# Side-chain recognition at the surface of a hydrogenase maturation protease

Target, a hydrogenase maturation protease from Eubacteriales: MKELIVIGIGNRLMMDDGIGVRVVEELKSKNTKADILYVVGETDVYYCLNQIEDALMVIIIDAVYLKKEPGSISIIPFDRASENYINPMSVHDCNLLGEMRGKNIKGVLIGIEPYEINYSTSLSEVLESRYIRISEDIGDIIEDFTKNKRASQD

Starting design, a 91-residue minibinder: GRLARQKAEVLKLGEILEEVQKEAKLSPEFRKKIRDALDVMVEFVELVEKGDPADDARKEELYQEILKRYAALKEENPAVMKAQEEKAARQ

Here is the predicted structure of the unmutated complex.
């Protein structure tokens, strides 16, 4: 049983829309912590739902357009991801969030601002040039969640 | 040329499969076959974009595998596949 599940969402064939999958694939290959499960979810909502059924905490990593600088990282709690007050851009495969809302699953969406969405397996040149910092910052965010989760359980 | 047309075709087939993945009532086994086919498509497109002639035999192998897997998906679940193909054609 995993205490934290981290899911990468996106279309690997659509340039920056694949950024969440690419980040999770990298973090999965480097993972040394037994209590974290990295899941390459792509656009398969029902596969993702099956993976998180027994999770204590879920992090979704996806491309999210919020009119910020490309590569910007936003951390959005699940209960706020559907609120229109902030005028958030739609999550690429937001059916997953809709299904999760009814199940009271705790976690956050880590949104990565895209630069370009087009047919390609590569990221845009802009996101390629920023990829290492994006990946490291997300790794740090995930590490912070594991520290806070353990502290809160005491 | 040929590789550019094959890349465009494979990208279109991939988009169709991504849309099929969104269907609520697919078996886990069928979903896995879709994910496996998408993995082959991604590798093919990556090699075409890299443009190294040393990979030409591998590109052809992957392209034929894509056609085989896509045909098998259509045979296994023709209604869902046809619906998404028709939707894509109206695009």

The site on the target consisted mostly of three loop segments: N11, R12 and L13; E42, T43 and D44; and Y119, S120, T121 and S122. The target's helical residues Y46 and Y47 completed it. All structures and outcomes here were computed rather than measured, so every statement about binding is a prediction.

Each variant was made from, and compared with, the best design up to that point, called the baseline. The first baseline was the starting design, which could not be placed reliably on the target.

## The binder's helices and connecting loop

E18→T + Q21→Y, both in helix 1, ranked worse than the start. The pair removed a negative charge and added an aromatic ring, but neither design had a dependable pose, so contacts could not explain the result.

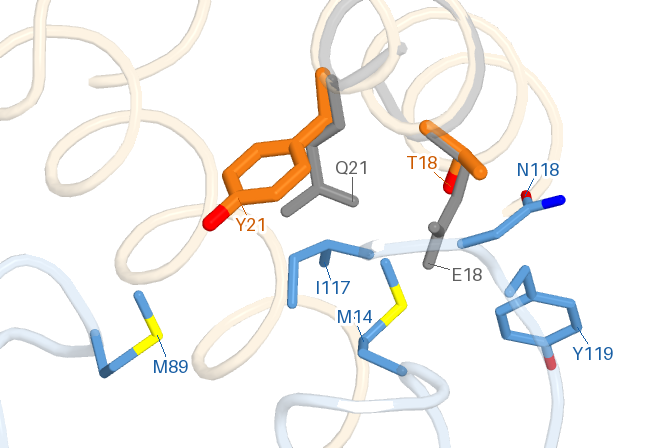
E18→T + Q21→Y near target M14, M89, I117, N118 and Y119, with the old binder laid onto the new pose, old side chains gray, new ones orange and target residues blue. Here and below, any dashes link polar atoms that lie close in one sampled model; the description keeps to bonds found in a majority of the models.

E23→H, in the binder's loop, also came out behind in the prediction. An imidazole ring replaced a carboxylate, and the binder's placement remained too uncertain to suggest a cause.

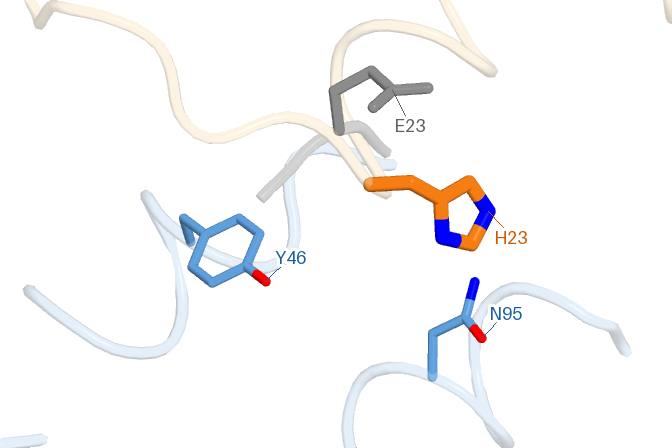
E23→H with target Y46 and N95.

In helix 2, V42→K + E49→A ranked worse. One edit put a long cation in place of a small hydrophobic group, and the other cut an acid back to a methyl. Again there were no trustworthy contacts to interpret.

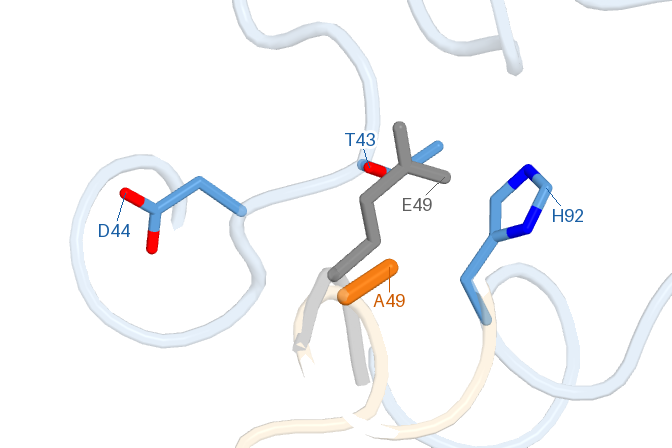
E49→A with target T43, D44 and H92, the old binder laid onto the new pose.

The loop edit A24→R came out about level with the start, which remained the baseline. The much larger, positively charged side chain left the pose unsettled.

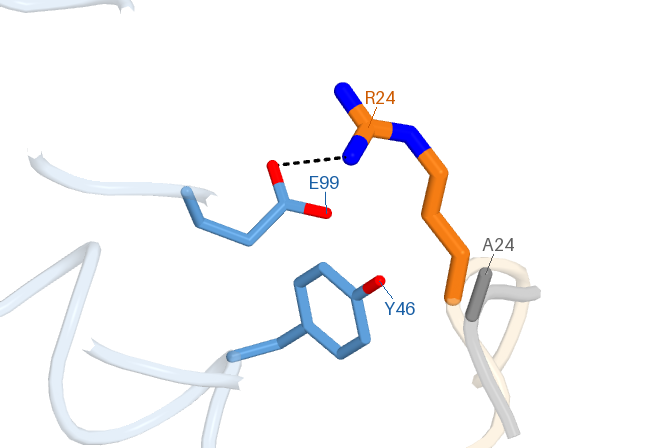
A24→R with target Y46 and E99.

## Along helix 1

L11→V + E15→D came out far ahead in the prediction and became the baseline. Both edits shortened a side chain while keeping its character, and the binder now took a well-defined position. Its V11 rested against the ring of target Y119, and its D15 formed a hydrogen bond with target N11. The shorter groups may have let helix 1 seat better, although neither edit could be credited alone.

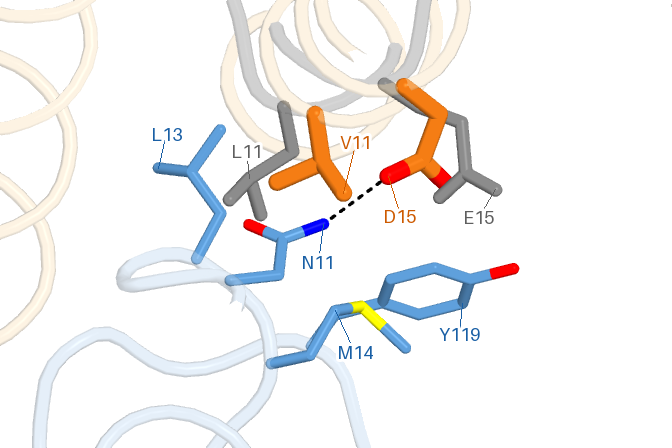
L11→V + E15→D with target N11, L13, M14 and Y119.

K22→E, at the end of helix 1, ranked far worse than this new baseline. The lysine had only grazed target T43, Y46, V91 and H92, yet reversing its charge left the binder without a reliable pose. Such light contacts did not account for the loss, though repulsion from the target's acidic E42 and D44 was one possibility.

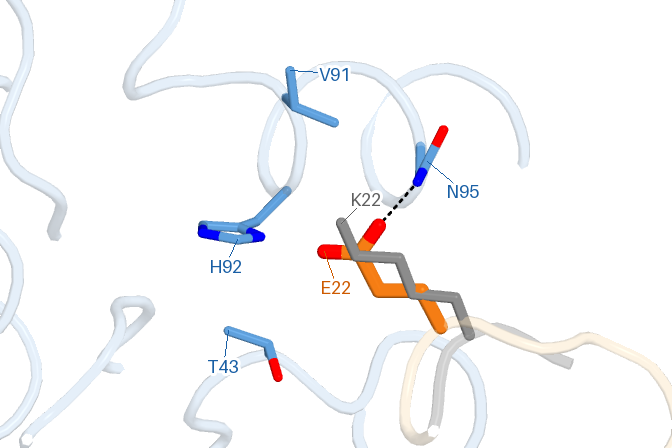
K22→E with target T43, V91, H92 and N95.

## The ends of the interface

K7→M + E49→H, one edit in each helix, fell far behind. Binder K7 had hydrogen-bonded to the backbone of target Y119. Binder E49 had lain against target S120 and hydrogen-bonded to S120 and T121, including the T121 backbone. The variant could no longer be placed with confidence. Methionine lacks lysine's donor group and histidine is a poor mimic of a carboxylate, so either edit might have loosened the hold on this target loop.

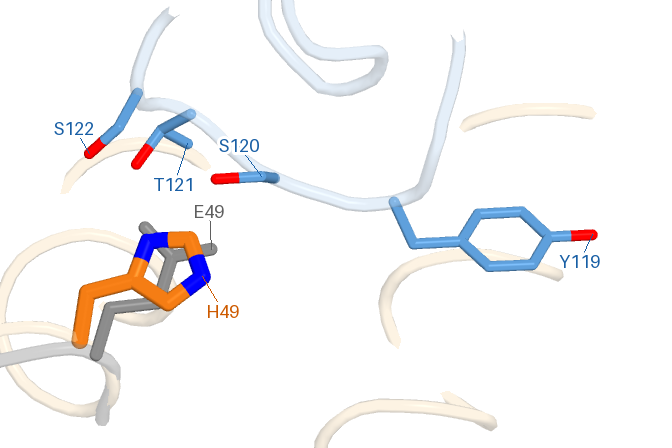
E49→H with target Y119, S120, T121 and S122, the variant laid onto the earlier design's pose.

K22→G ranked worse. Glycine still brushed target T43, Y46 and H92, with N95 taking the place of V91, so the contacts said little. Considered alongside K22→E, the result suggested that a positive charge helped here, since removing it cost less than reversing it. Glycine's low helix propensity may also have mattered.

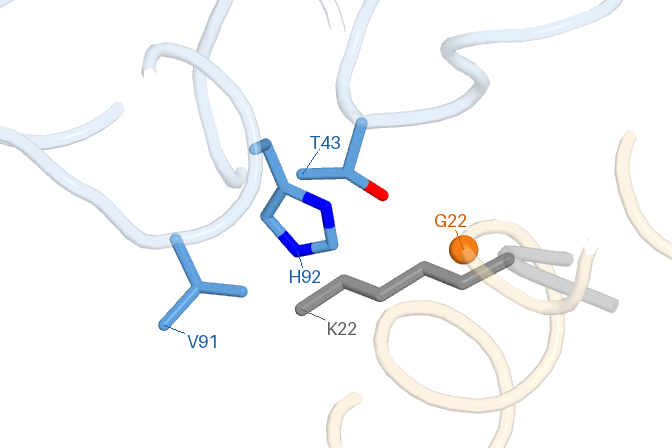
K22→G with target T43, V91 and H92.

## The face of helix 2

V42→L came out far behind in the prediction. The binder's valine had nestled against target R12, L13 and T121, whereas the leucine variant had no dependable placement. Both side chains are hydrophobic, so shape was the likelier cause: leucine reaches farther from the helix and may not have fitted the space.

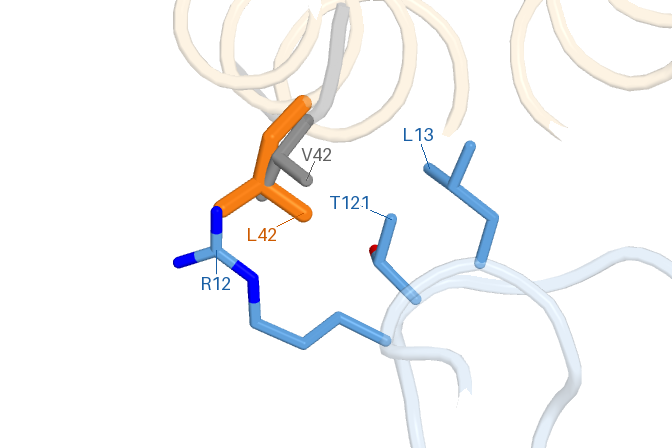
V42→L with target R12, L13 and T121.

One turn along, E46→H ranked worse. Glutamate had packed against target T121, but histidine scarcely reached it, and the hydrogen bond between binder D15 and target N11 disappeared as well. A rigid ring apparently followed this surface less well than the flexible acid.

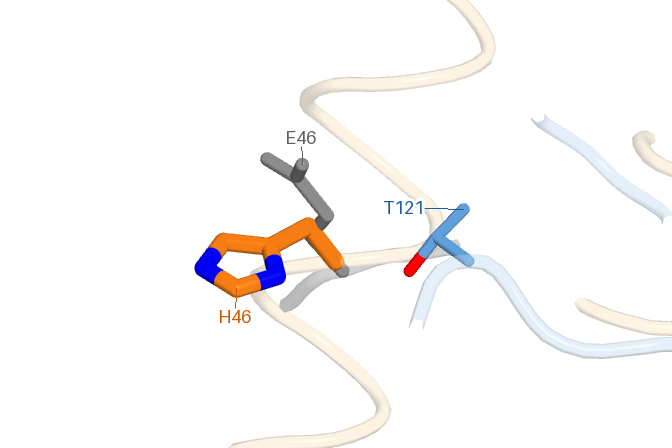
E46→H with target T121.

## Helix 1 opposite target N11 and T43

D15→F came out behind the baseline. It exchanged the hydrogen bond to target N11 for packing against target M14 and Y119, while binder E18 lost its packing against target T43. The bulky ring may have gained its own contacts at the expense of the fit farther along the helix.

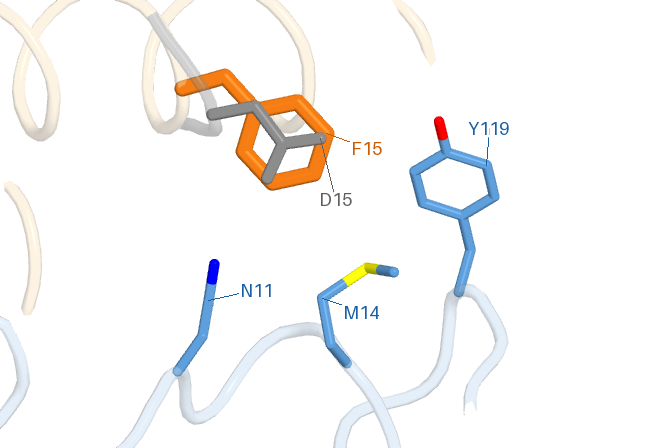
D15→F with target N11, M14 and Y119.

E18→I ranked better and was carried forward with V11 and D15. Glutamate had lain against target N11 and T43 and hydrogen-bonded to T43, and isoleucine kept only the T43 packing. Elsewhere, binder D15 switched its hydrogen bond from target N11 to Y119, and binder R35 gained packing against target D44. A nonpolar side chain suits threonine's methyl group, and removing an acid near the target's E42 and D44 plausibly outweighed the lost hydrogen bond.

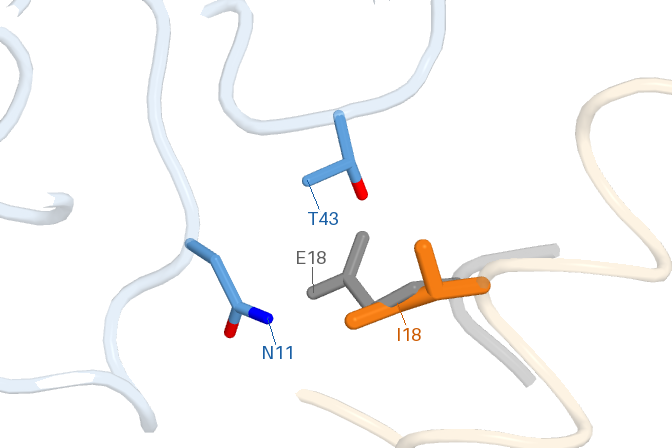
E18→I with target N11 and T43.

## The charged side chains of helix 2

R35→L ranked far worse than the updated baseline. Arginine had formed a salt bridge with target D44 and leaned against both D44 and Y47, but with leucine the pose became uncertain. Leucine offered neither the charge nor the reach, which probably explained the drop.

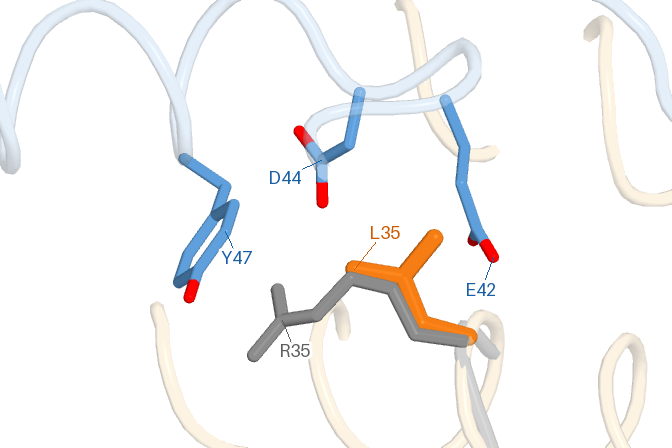
R35→L with target E42, D44 and Y47, the variant laid onto the earlier design's pose.

D15→T + R35→K likewise came out far behind. Threonine lost the hydrogen bond to target Y119 and found no lasting partner. Lysine paired with target E42, giving up arginine's contacts with target D44 and Y47, and new packing of binder I18 against target N11 did not compensate. The lysine's change of partner hinted that charge alone could not reproduce arginine's fit, but the cost could not be divided between the edits.

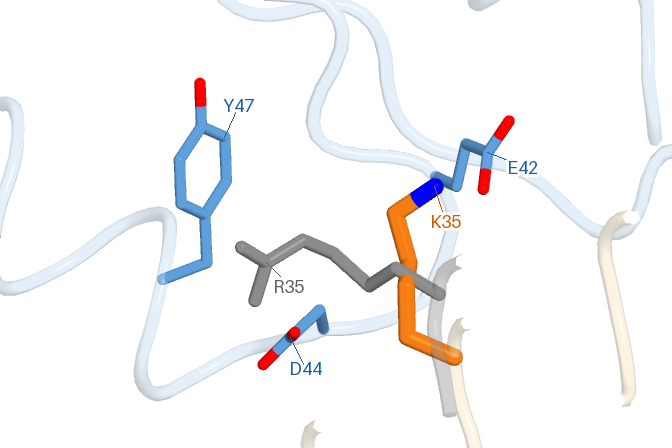
R35→K with target E42, D44 and Y47.

The prediction put E46→R far behind the baseline. Packing against target T121 dwindled to a glancing touch, the pose shifted, and binder R35 no longer packed against target D44. Histidine had weakened the same T121 contact, suggesting that glutamate's fit mattered here. Arginine's length and opposite charge may have added to the disturbance.

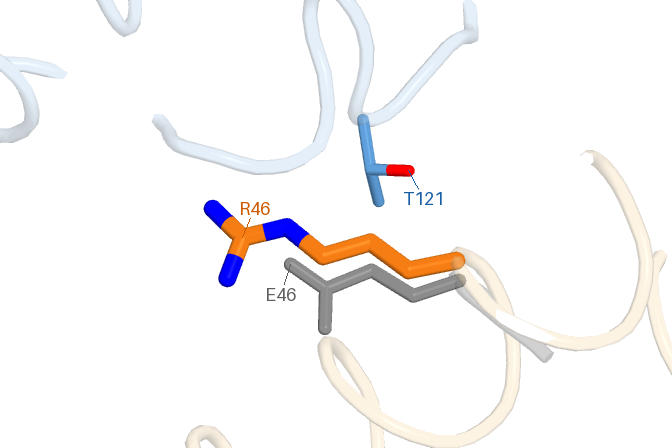
E46→R with target T121.

## Helix 1 opposite target Y119

V11→F ranked far better and became the baseline. Valine had packed only against target Y119, whereas phenylalanine spanned target L13, Y119 and S120. Binder D15 also gained packing against target Y119, although binder V45 lost its packing against target L13. The broad aromatic ring probably helped by covering surface on two target loops at once.

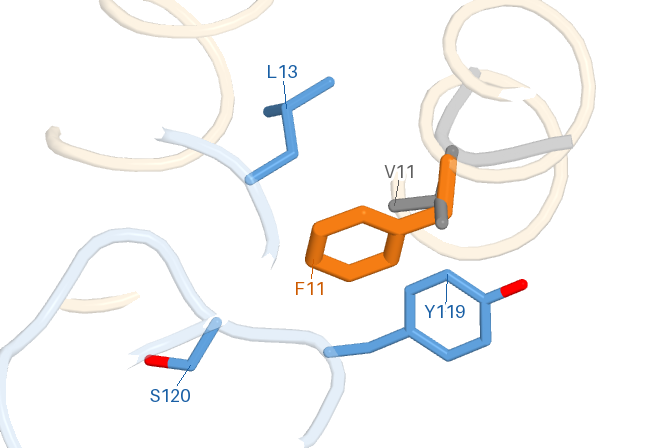
V11→F with target L13, Y119 and S120.

## The interface as a whole

The best design overall differed from the start by L11→F + E15→D + E18→I. It ranked far better than the start, and its interface was predicted with confidence.

Its sequence: GRLARQKAEVFKLGDILIEVQKEAKLSPEFRKKIRDALDVMVEFVELVEKGDPADDARKEELYQEILKRYAALKEENPAVMKAQEEKAARQ

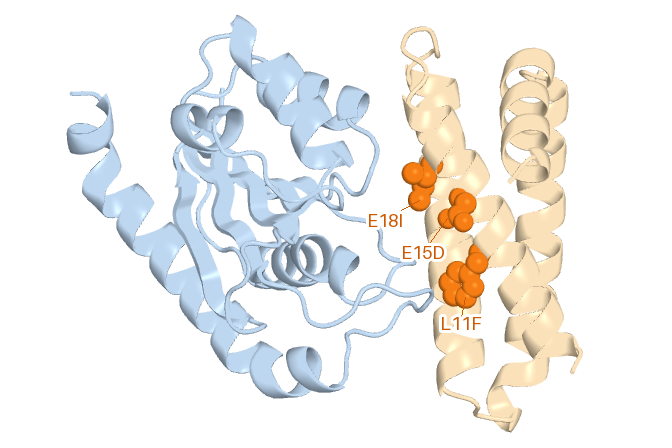
The whole final complex, with the target pale blue, the binder pale orange and the side chains that differ from the start as orange spheres.

On helix 1, the predictions favored an aromatic ring at binder position 11 against target L13, Y119 and S120, a short hydrogen-bonding aspartate at 15 beside target Y119, and a nonpolar isoleucine at 18 against target T43. Lysine was preferred at binder position 22 despite its faint contacts.

On helix 2, they favored arginine at 35 for target D44 and Y47, a compact valine at 42 against target R12 and L13, and glutamate at 46 against target T121. The hydrogen bonds from binder E49 to target S120 and T121 also looked worth keeping, although that residue was never edited alone.

Other modelled contacts had less evidence behind them. Binder Q21 hydrogen-bonded to target T43, binder A24 and R31 lay against target Y46, and binder V45 met target T121. Binder D39 formed a salt bridge with target R12 while sitting close to the like charge of target E42.

The binder changes to avoid, as predicted, were phenylalanine at 15, glutamate or glycine at 22, leucine at 35 or 42, and histidine or arginine at 46. Overall, the predictions favored a binder that placed aromatic bulk at position 11, stayed compact at 42, and kept polar partners for the target's D44 and its Y119 to T121 loop.